The site on this plasmid stabilization protein posed a mixed chemical problem: aromatic and aliphatic side chains lay exposed on its strands, with charged groups close beside them. A binder, here a nanobody, had to cover the greasy surface while accommodating those charges.

Target sequence: MLKYFLHPAAEKELSRIPLKEQGRIIEKLQELCRFSHPLQHQKVIKLGGKEYEEFRLRVGDYRIKFIFRKPSFIFITHVQHRQVGY

Starting nanobody: QVKLEESGGGLVQAGGSLRLSCAASGSTVSSLLMGWFRQAPGKEREFVADIFPGSGITYYADSVKGRFTIYRDNYKNTVYLQMNSLKPEDTAVYYCNAIDVSRSKEYWGQGTQVTVSS

Predicted starting complex, target first:
Amino acid sequence: MLKYFLHPAAEKELSRIPLKEQGRIIEKLQELCRFSHPLQHQKVIKLGGKEYEEFRLRVGDYRIKFIFRKPSFIFITHVQHRQVGY
Amino acid sequence: QVKLEESGGGLVQAGGSLRLSCAASGSTVSSLLMGWFRQAPGKEREFVADIFPGSGITYYADSVKGRFTIYRDNYKNTVYLQMNSLKPEDTAVYYCNAIDVSRSKEYWGQGTQVTVSS
Repeated sequence: MLKYFLHPAAEKELSRIPLKEQGRIIEKLQELCRFSHPLQHQKVIKLGGKEYEEFRLRVGDYRIKFIFRKPSFIFITHVQHRQVGY
Repeated sequence: QVKLEESGGGLVQAGGSLRLSCAASGSTVSSLLMGWFRQAPGKEREFVADIFPGSGITYYADSVKGRFTIYRDNYKNTVYLQMNSLKPEDTAVYYCNAIDVSRSKEYWGQGTQVTVSS
């Protein structure tokens, strides 16, 4: 099973989100942690262009970015609302 | 730019202890995801230990749990790996690693050799 931890910046970002959405994000992170690897979750993708392994979990309009440290650590770096348009 | 300099490697007999140091410059160690990795000859580099920014929560590979301790000294801007009860299979080059999330950068030290003789 995976474990997750939040970077202080991500914890602050999460705390600014409406409580109902905070609950949904936490529930999805717990769901993700039932797997043995992040890519086993349908809403997780691997992000490119980084010098380290970074992933993104989608939860509604929110994107949760994290680093995977084998074998079981997820370090949450950002909790961000998706951008509208380009 | 973050620079990492390892020290403290050497030759030690099985059952002995050694402390590795990773001195950082260019950023504070408490703001970085700091860790140790090791690579034995002919093997892939493997994770040893992490210390997380801010809180300082630590995580260890199963092969070193209970024997190795990672900690940091924010005053000296240095991360340590205390290695106790060393085994010949701990023989490797040990690398300090840092991830600066705010800059999306990863840094590696040059490595320090640890050799454990039977």

All structures and outcomes here were computed, so every verdict reflects a predicted interface and none a measured affinity. Residues are numbered sequentially along each chain, without an antibody numbering scheme.

## Mutant 1: S104R

The binder's Ser104, in CDR3, lay against the target's Lys50 and hydrogen-bonded to it. With S104R, the binder was predicted to bind just as tightly as the starting design, which was kept. Arginine reached the target's Tyr52 and formed a salt bridge with Glu54, but its positive charge near Lys50 may have offset the gain.

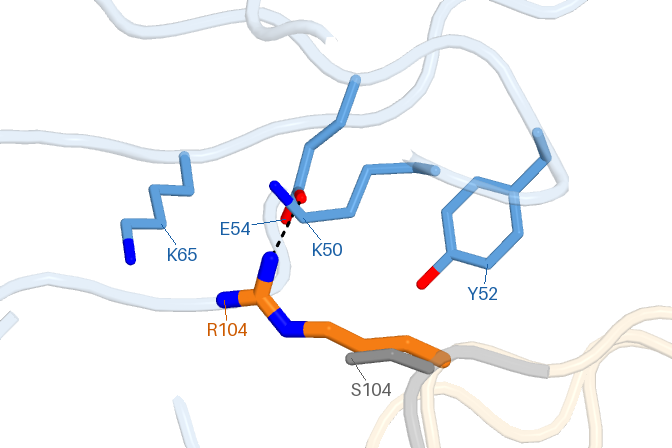
S104R near the target's Lys50, Tyr52, Glu54 and Lys65, with the old side chain gray, the new one orange and target residues blue. Dashes in these pictures mark polar contacts in a single prediction; a bond that most other predictions lack is treated as absent in the text.

## Mutant 2: F52T

The binder's Phe52, in CDR2, rested on the target's Phe5, Phe73 and Phe75. F52T boosted predicted binding and gave the best design so far. Threonine touched only Phe75, while the binder's Glu106 gained a salt bridge with the target's Arg69. Removing the bulky ring perhaps let the surfaces settle together better.

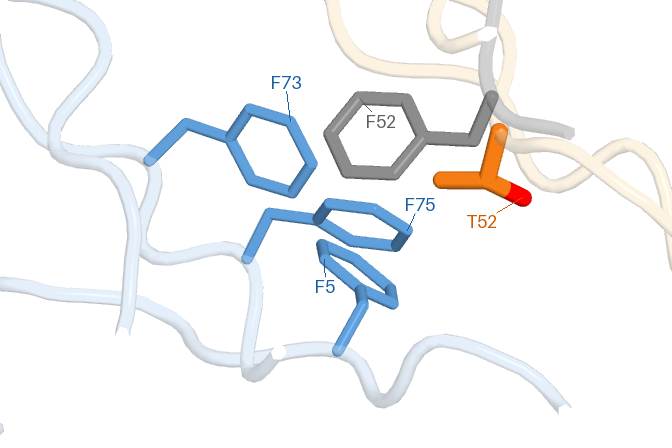
F52T beside the target's Phe5, Phe73 and Phe75.

## Mutant 3: V101S

The binder's Val101, in CDR3, contacted the target's His7 and Thr77. V101S left modelled binding essentially unaltered and was not adopted. Serine kept Thr77 but lost His7, suggesting that the latter contact was not indispensable.

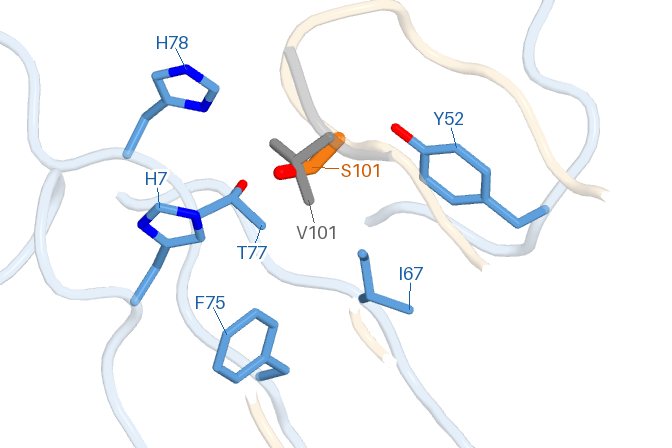
V101S with the target's His7, Thr77 and surrounding residues.

## Mutant 4: L33F and V101W

The binder's Leu33, in CDR1, met the target's Arg69, Phe73 and Phe75, and Val101 met His7 and Thr77. Against the best design so far, L33F with V101W was predicted to be worse and was dropped. Phe33 traded Phe73 for the target's Ile67, Trp101 kept valine's partners, and the binder's Pro53 came off Phe75. Added bulk may have disturbed the fit, though neither mutation could be singled out.

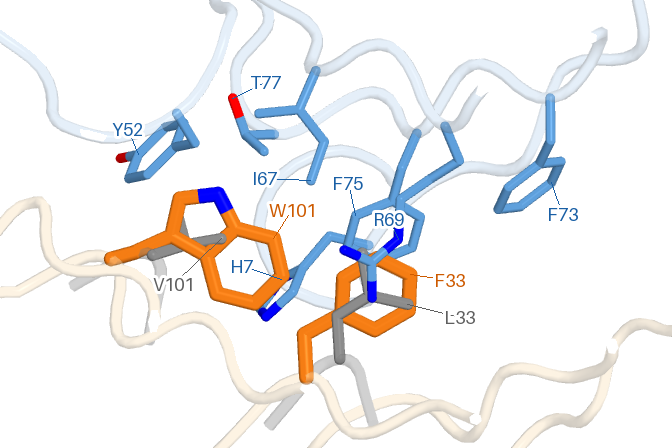
L33F and V101W among the target's His7, Ile67, Arg69, Phe73, Phe75 and Thr77.

## Mutant 5: D50P

The binder's Asp50, in CDR2, formed a salt bridge with the target's Arg69 and touched Phe73. Taken on its own, D50P strongly favored binding in the model, making this the best design so far. Proline gave up the salt bridge but stayed on Phe73, and the binder's framework Phe47 gained contact with Arg69 and Phe73. Burying a carboxylate beside an aromatic ring had probably cost more than the bridge repaid, especially with Glu106 also available to Arg69.

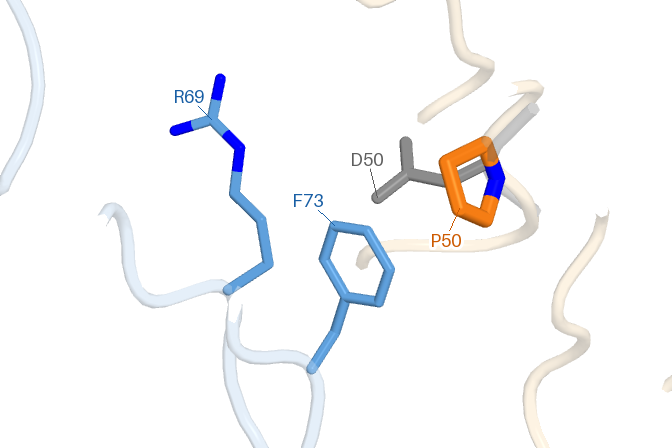
D50P next to the target's Arg69 and Phe73.

## Mutant 6: E106F

The binder's Glu106, in CDR3, paired with the target's Arg69, leaned on Tyr52 and made a backbone hydrogen bond to Glu51. With E106F, the binder was predicted to bind far less tightly, and the mutation was discarded. No reliable pose emerged. Phenylalanine could not supply a negative charge, so Arg69 was probably left without its counterion.

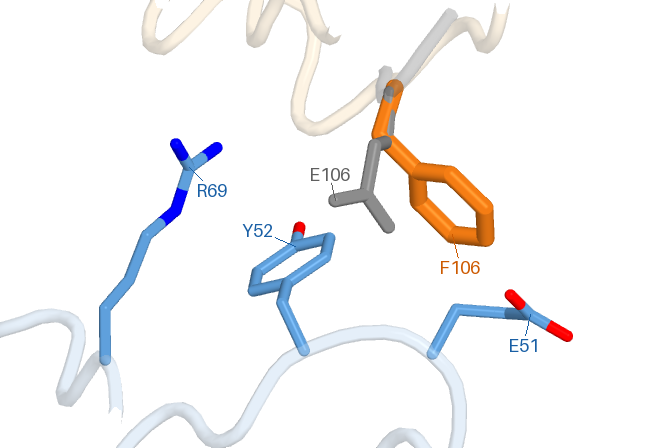
E106F with the target's Glu51, Tyr52 and Arg69.

## Mutant 7: G54R and I99L

The binder's Gly54, in CDR2, grazed the target's Pro8, while Ile99, in CDR3, sat against Tyr52 and Ile67. Together, G54R and I99L sharply reduced predicted binding and were not kept. Arg54 rested on Pro8, Leu99 added the target's Phe75 to isoleucine's partners, and the binder's Phe47 gained a backbone hydrogen bond with Lys70. These contacts did not explain the decline.

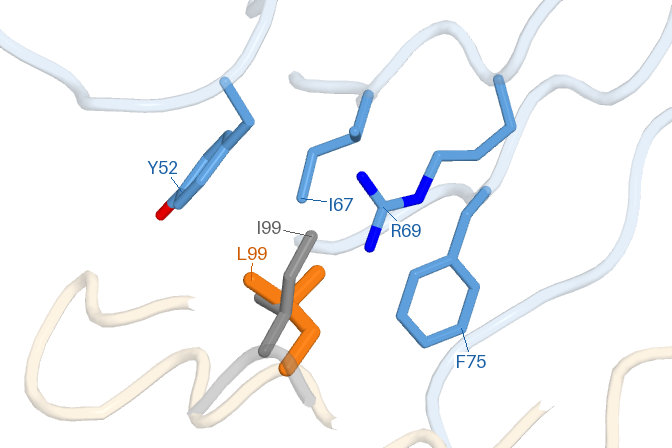
I99L near the target's Tyr52, Ile67, Arg69 and Phe75.

## Mutant 8: P53N

The binder's Pro53, in CDR2, nestled against the target's His7 and Phe75. P53N produced much weaker modelled binding, so proline stayed. Asparagine hydrogen-bonded to His7 but lost Phe75. A polar bond was apparently a poor substitute for proline's nonpolar ring, which may also have held the loop in shape.

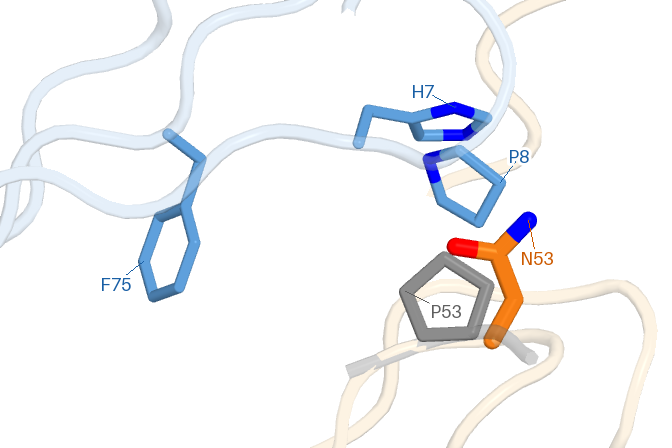
P53N beside the target's His7, Pro8 and Phe75.

## Mutant 9: P53G and I99L

The binder's Pro53 covered the target's His7 and Phe75, and Ile99 covered Tyr52 and Ile67. Compared with the best design so far, P53G with I99L was computed to be far worse and was set aside. The complex could not be modelled with confidence. Glycine plausibly removed both contact surface and rigidity, although leucine may have contributed.

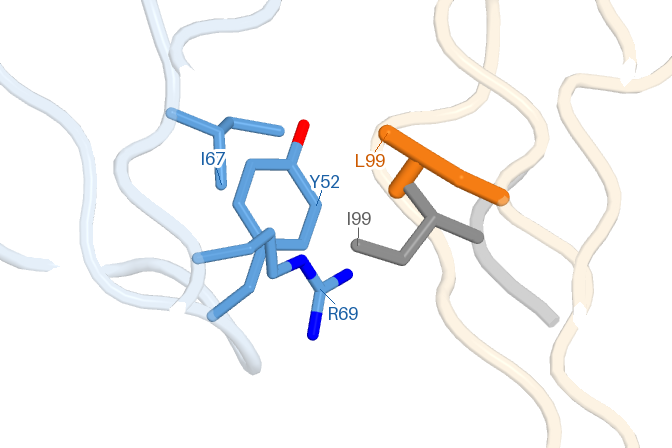
I99L with the target's Tyr52, Ile67 and Arg69.

## Mutant 10: P53S and N97A

Here Pro53, the binder's contact with the target's His7 and Phe75, changed alongside CDR3's Asn97, which hydrogen-bonded to Arg69. Taken together, P53S and N97A strongly disfavored predicted binding, and neither was retained. The binder's placement was uncertain. Losing the proline ring, the bond to Arg69, or both could have been responsible.

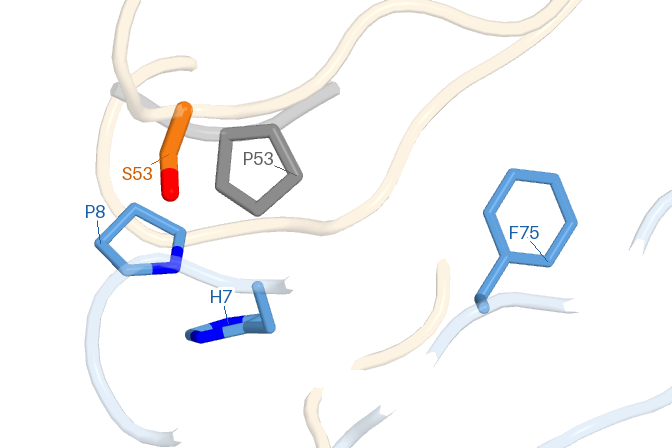
P53S near the target's His7, Pro8 and Phe75.

## Mutant 11: T52E

The binder's Thr52 touched the target's Phe75. With T52E, the binder was expected to bind far less tightly, and threonine was kept. Glutamate lay against the target's Phe5 instead. New backbone hydrogen bonds reached the target's Lys3 and Lys70, but the binder's Leu33 left Phe73, Ile57 left Phe5, and Tyr59 lost its hydrogen bond to Ser72. A charge among the aromatic rings probably forced this rearrangement.

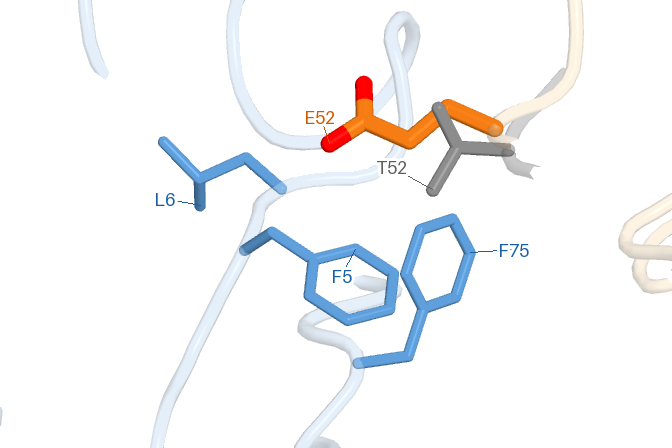
T52E with the target's Phe5, Leu6 and Phe75.

## Mutant 12: G54A and N97K

The binder's Gly54 only brushed the target's Pro8, and Asn97 hydrogen-bonded to Arg69. G54A with N97K greatly reduced computed binding and was rejected. There was no dependable structure to inspect. Lysine may have been repelled by Arg69, or the loop may have needed glycine's backbone freedom.

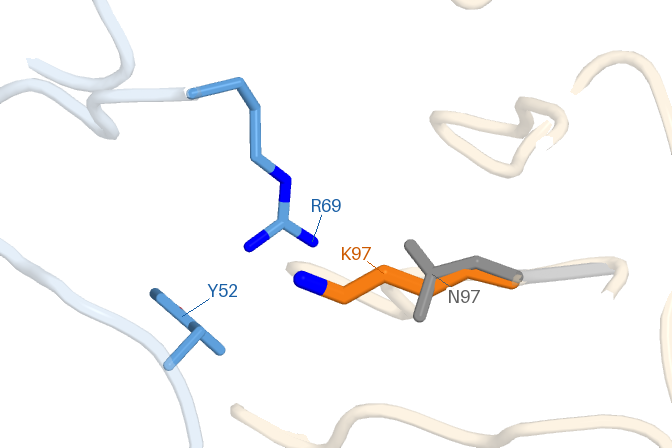
N97K laid onto the earlier design's pose, near the target's Tyr52 and Arg69.

## Mutant 13: T52S and I99L

The binder's Thr52 met the target's Phe75, and Ile99 met Tyr52 and Ile67. T52S with I99L produced much weaker predicted binding and was not carried forward. Leucine kept isoleucine's partners, but serine left Phe75 and only skimmed Phe5. The binder's Leu33 again lost Phe73, and Tyr59 its bond to Ser72. Threonine's methyl group may have mattered, though leucine's effect was not separable.

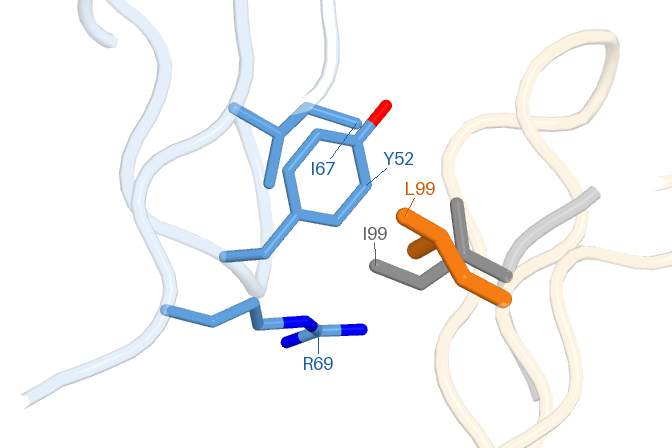
I99L beside the target's Tyr52, Ile67 and Arg69.

## Mutant 14: I57A and S104R

The binder's Ile57, in CDR2, lay on the target's Phe5, and Ser104 on Lys50. Against the best design so far, I57A with S104R was predicted to be better and took its place. Ala57 still touched Phe5, which the binder's Thr52 now reached too, and Arg104 paired with the target's Glu54. Trimming residue 57 may have allowed a closer fit. S104R had been neutral alone, but in a different background, so the credit could not be divided.

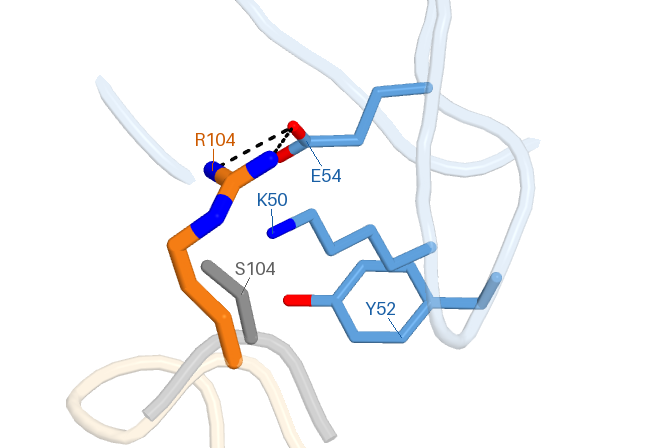
S104R among the target's Lys50, Tyr52 and Glu54.

## Mutant 15: V101A

The binder's Val101 still contacted the target's His7 and Thr77. Taken on its own, V101A disfavored modelled binding, so valine remained. Alanine kept only Thr77. Serine had done the same without penalty in an earlier background, so losing His7 did not fully explain the result.

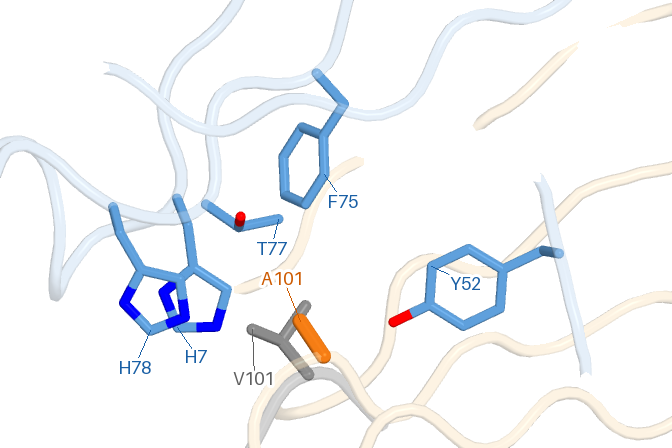
V101A with the target's His7, Thr77 and neighboring residues.

## Mutant 16: L33F

The binder's Leu33 rested against the target's Phe73 and Phe75. With L33F, the binder was predicted to bind far less tightly, and leucine was retained. Phenylalanine kept both partners and, like the binder's Ile99, gained Arg69. However, the binder's Tyr59 lost its hydrogen bond to Ser72, and Lys105 its packing against Glu51. The larger ring probably displaced the binder, consistent with the earlier mutant containing L33F.

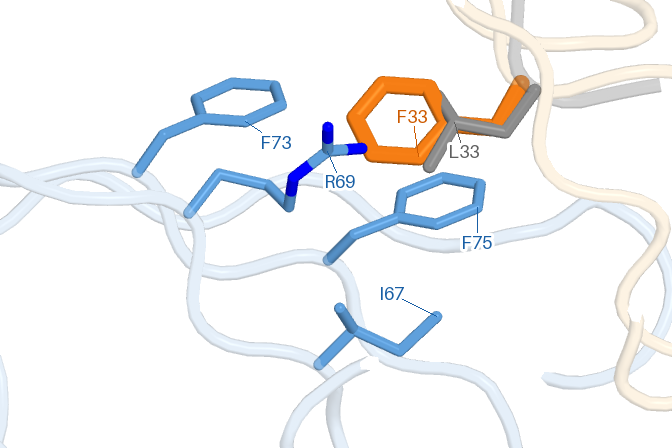
L33F near the target's Ile67, Arg69, Phe73 and Phe75.

## The resulting design

The best design overall was mutant 14, carrying D50P, F52T, I57A and S104R. Its interface was modelled with confidence, and its predicted binding was far better than that of the starting nanobody.

Final sequence: QVKLEESGGGLVQAGGSLRLSCAASGSTVSSLLMGWFRQAPGKEREFVAPITPGSGATYYADSVKGRFTIYRDNYKNTVYLQMNSLKPEDTAVYYCNAIDVSRRKEYWGQGTQVTVSS

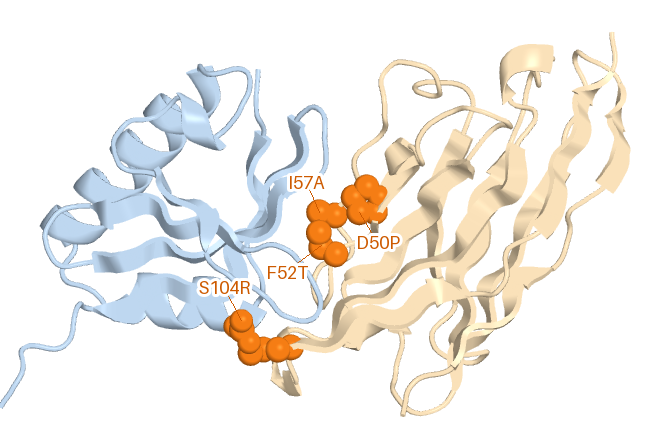
The final complex, with the target pale blue, the binder pale orange and side chains differing from the start as orange spheres.

## What the target wanted

Over the target's Phe5, Phe73 and Phe75, the predictions favored compact, uncharged binder side chains: Leu33, Pro50, Thr52, Pro53 and Ala57, flanked by the aromatic Phe47 and Tyr59. Tyr59 also hydrogen-bonded to the target's Ser72. The binder's Ile99 covered Tyr52 and Ile67, and Val101 covered His7 and Thr77.

Around that core, the predictions favored complementary polar groups, notably the binder's Glu106 for the target's Arg69, which Asn97 also hydrogen-bonded. Further salt bridges joined the binder's Glu44, Arg104 and Lys105 to the target's Lys70, Glu54 and Glu51, respectively.

The predictions argued against phenylalanine at binder positions 33, 52 or 106, acids at 50 or 52, alanine at 101, and replacing Pro53. Changes at Gly54, Asn97 and Ile99 appeared only in unfavorable pairs, so their individual costs remained unknown. Overall, the models favored a snug fit over the aromatic patch, with charges paired around it, above added bulk or extra contacts.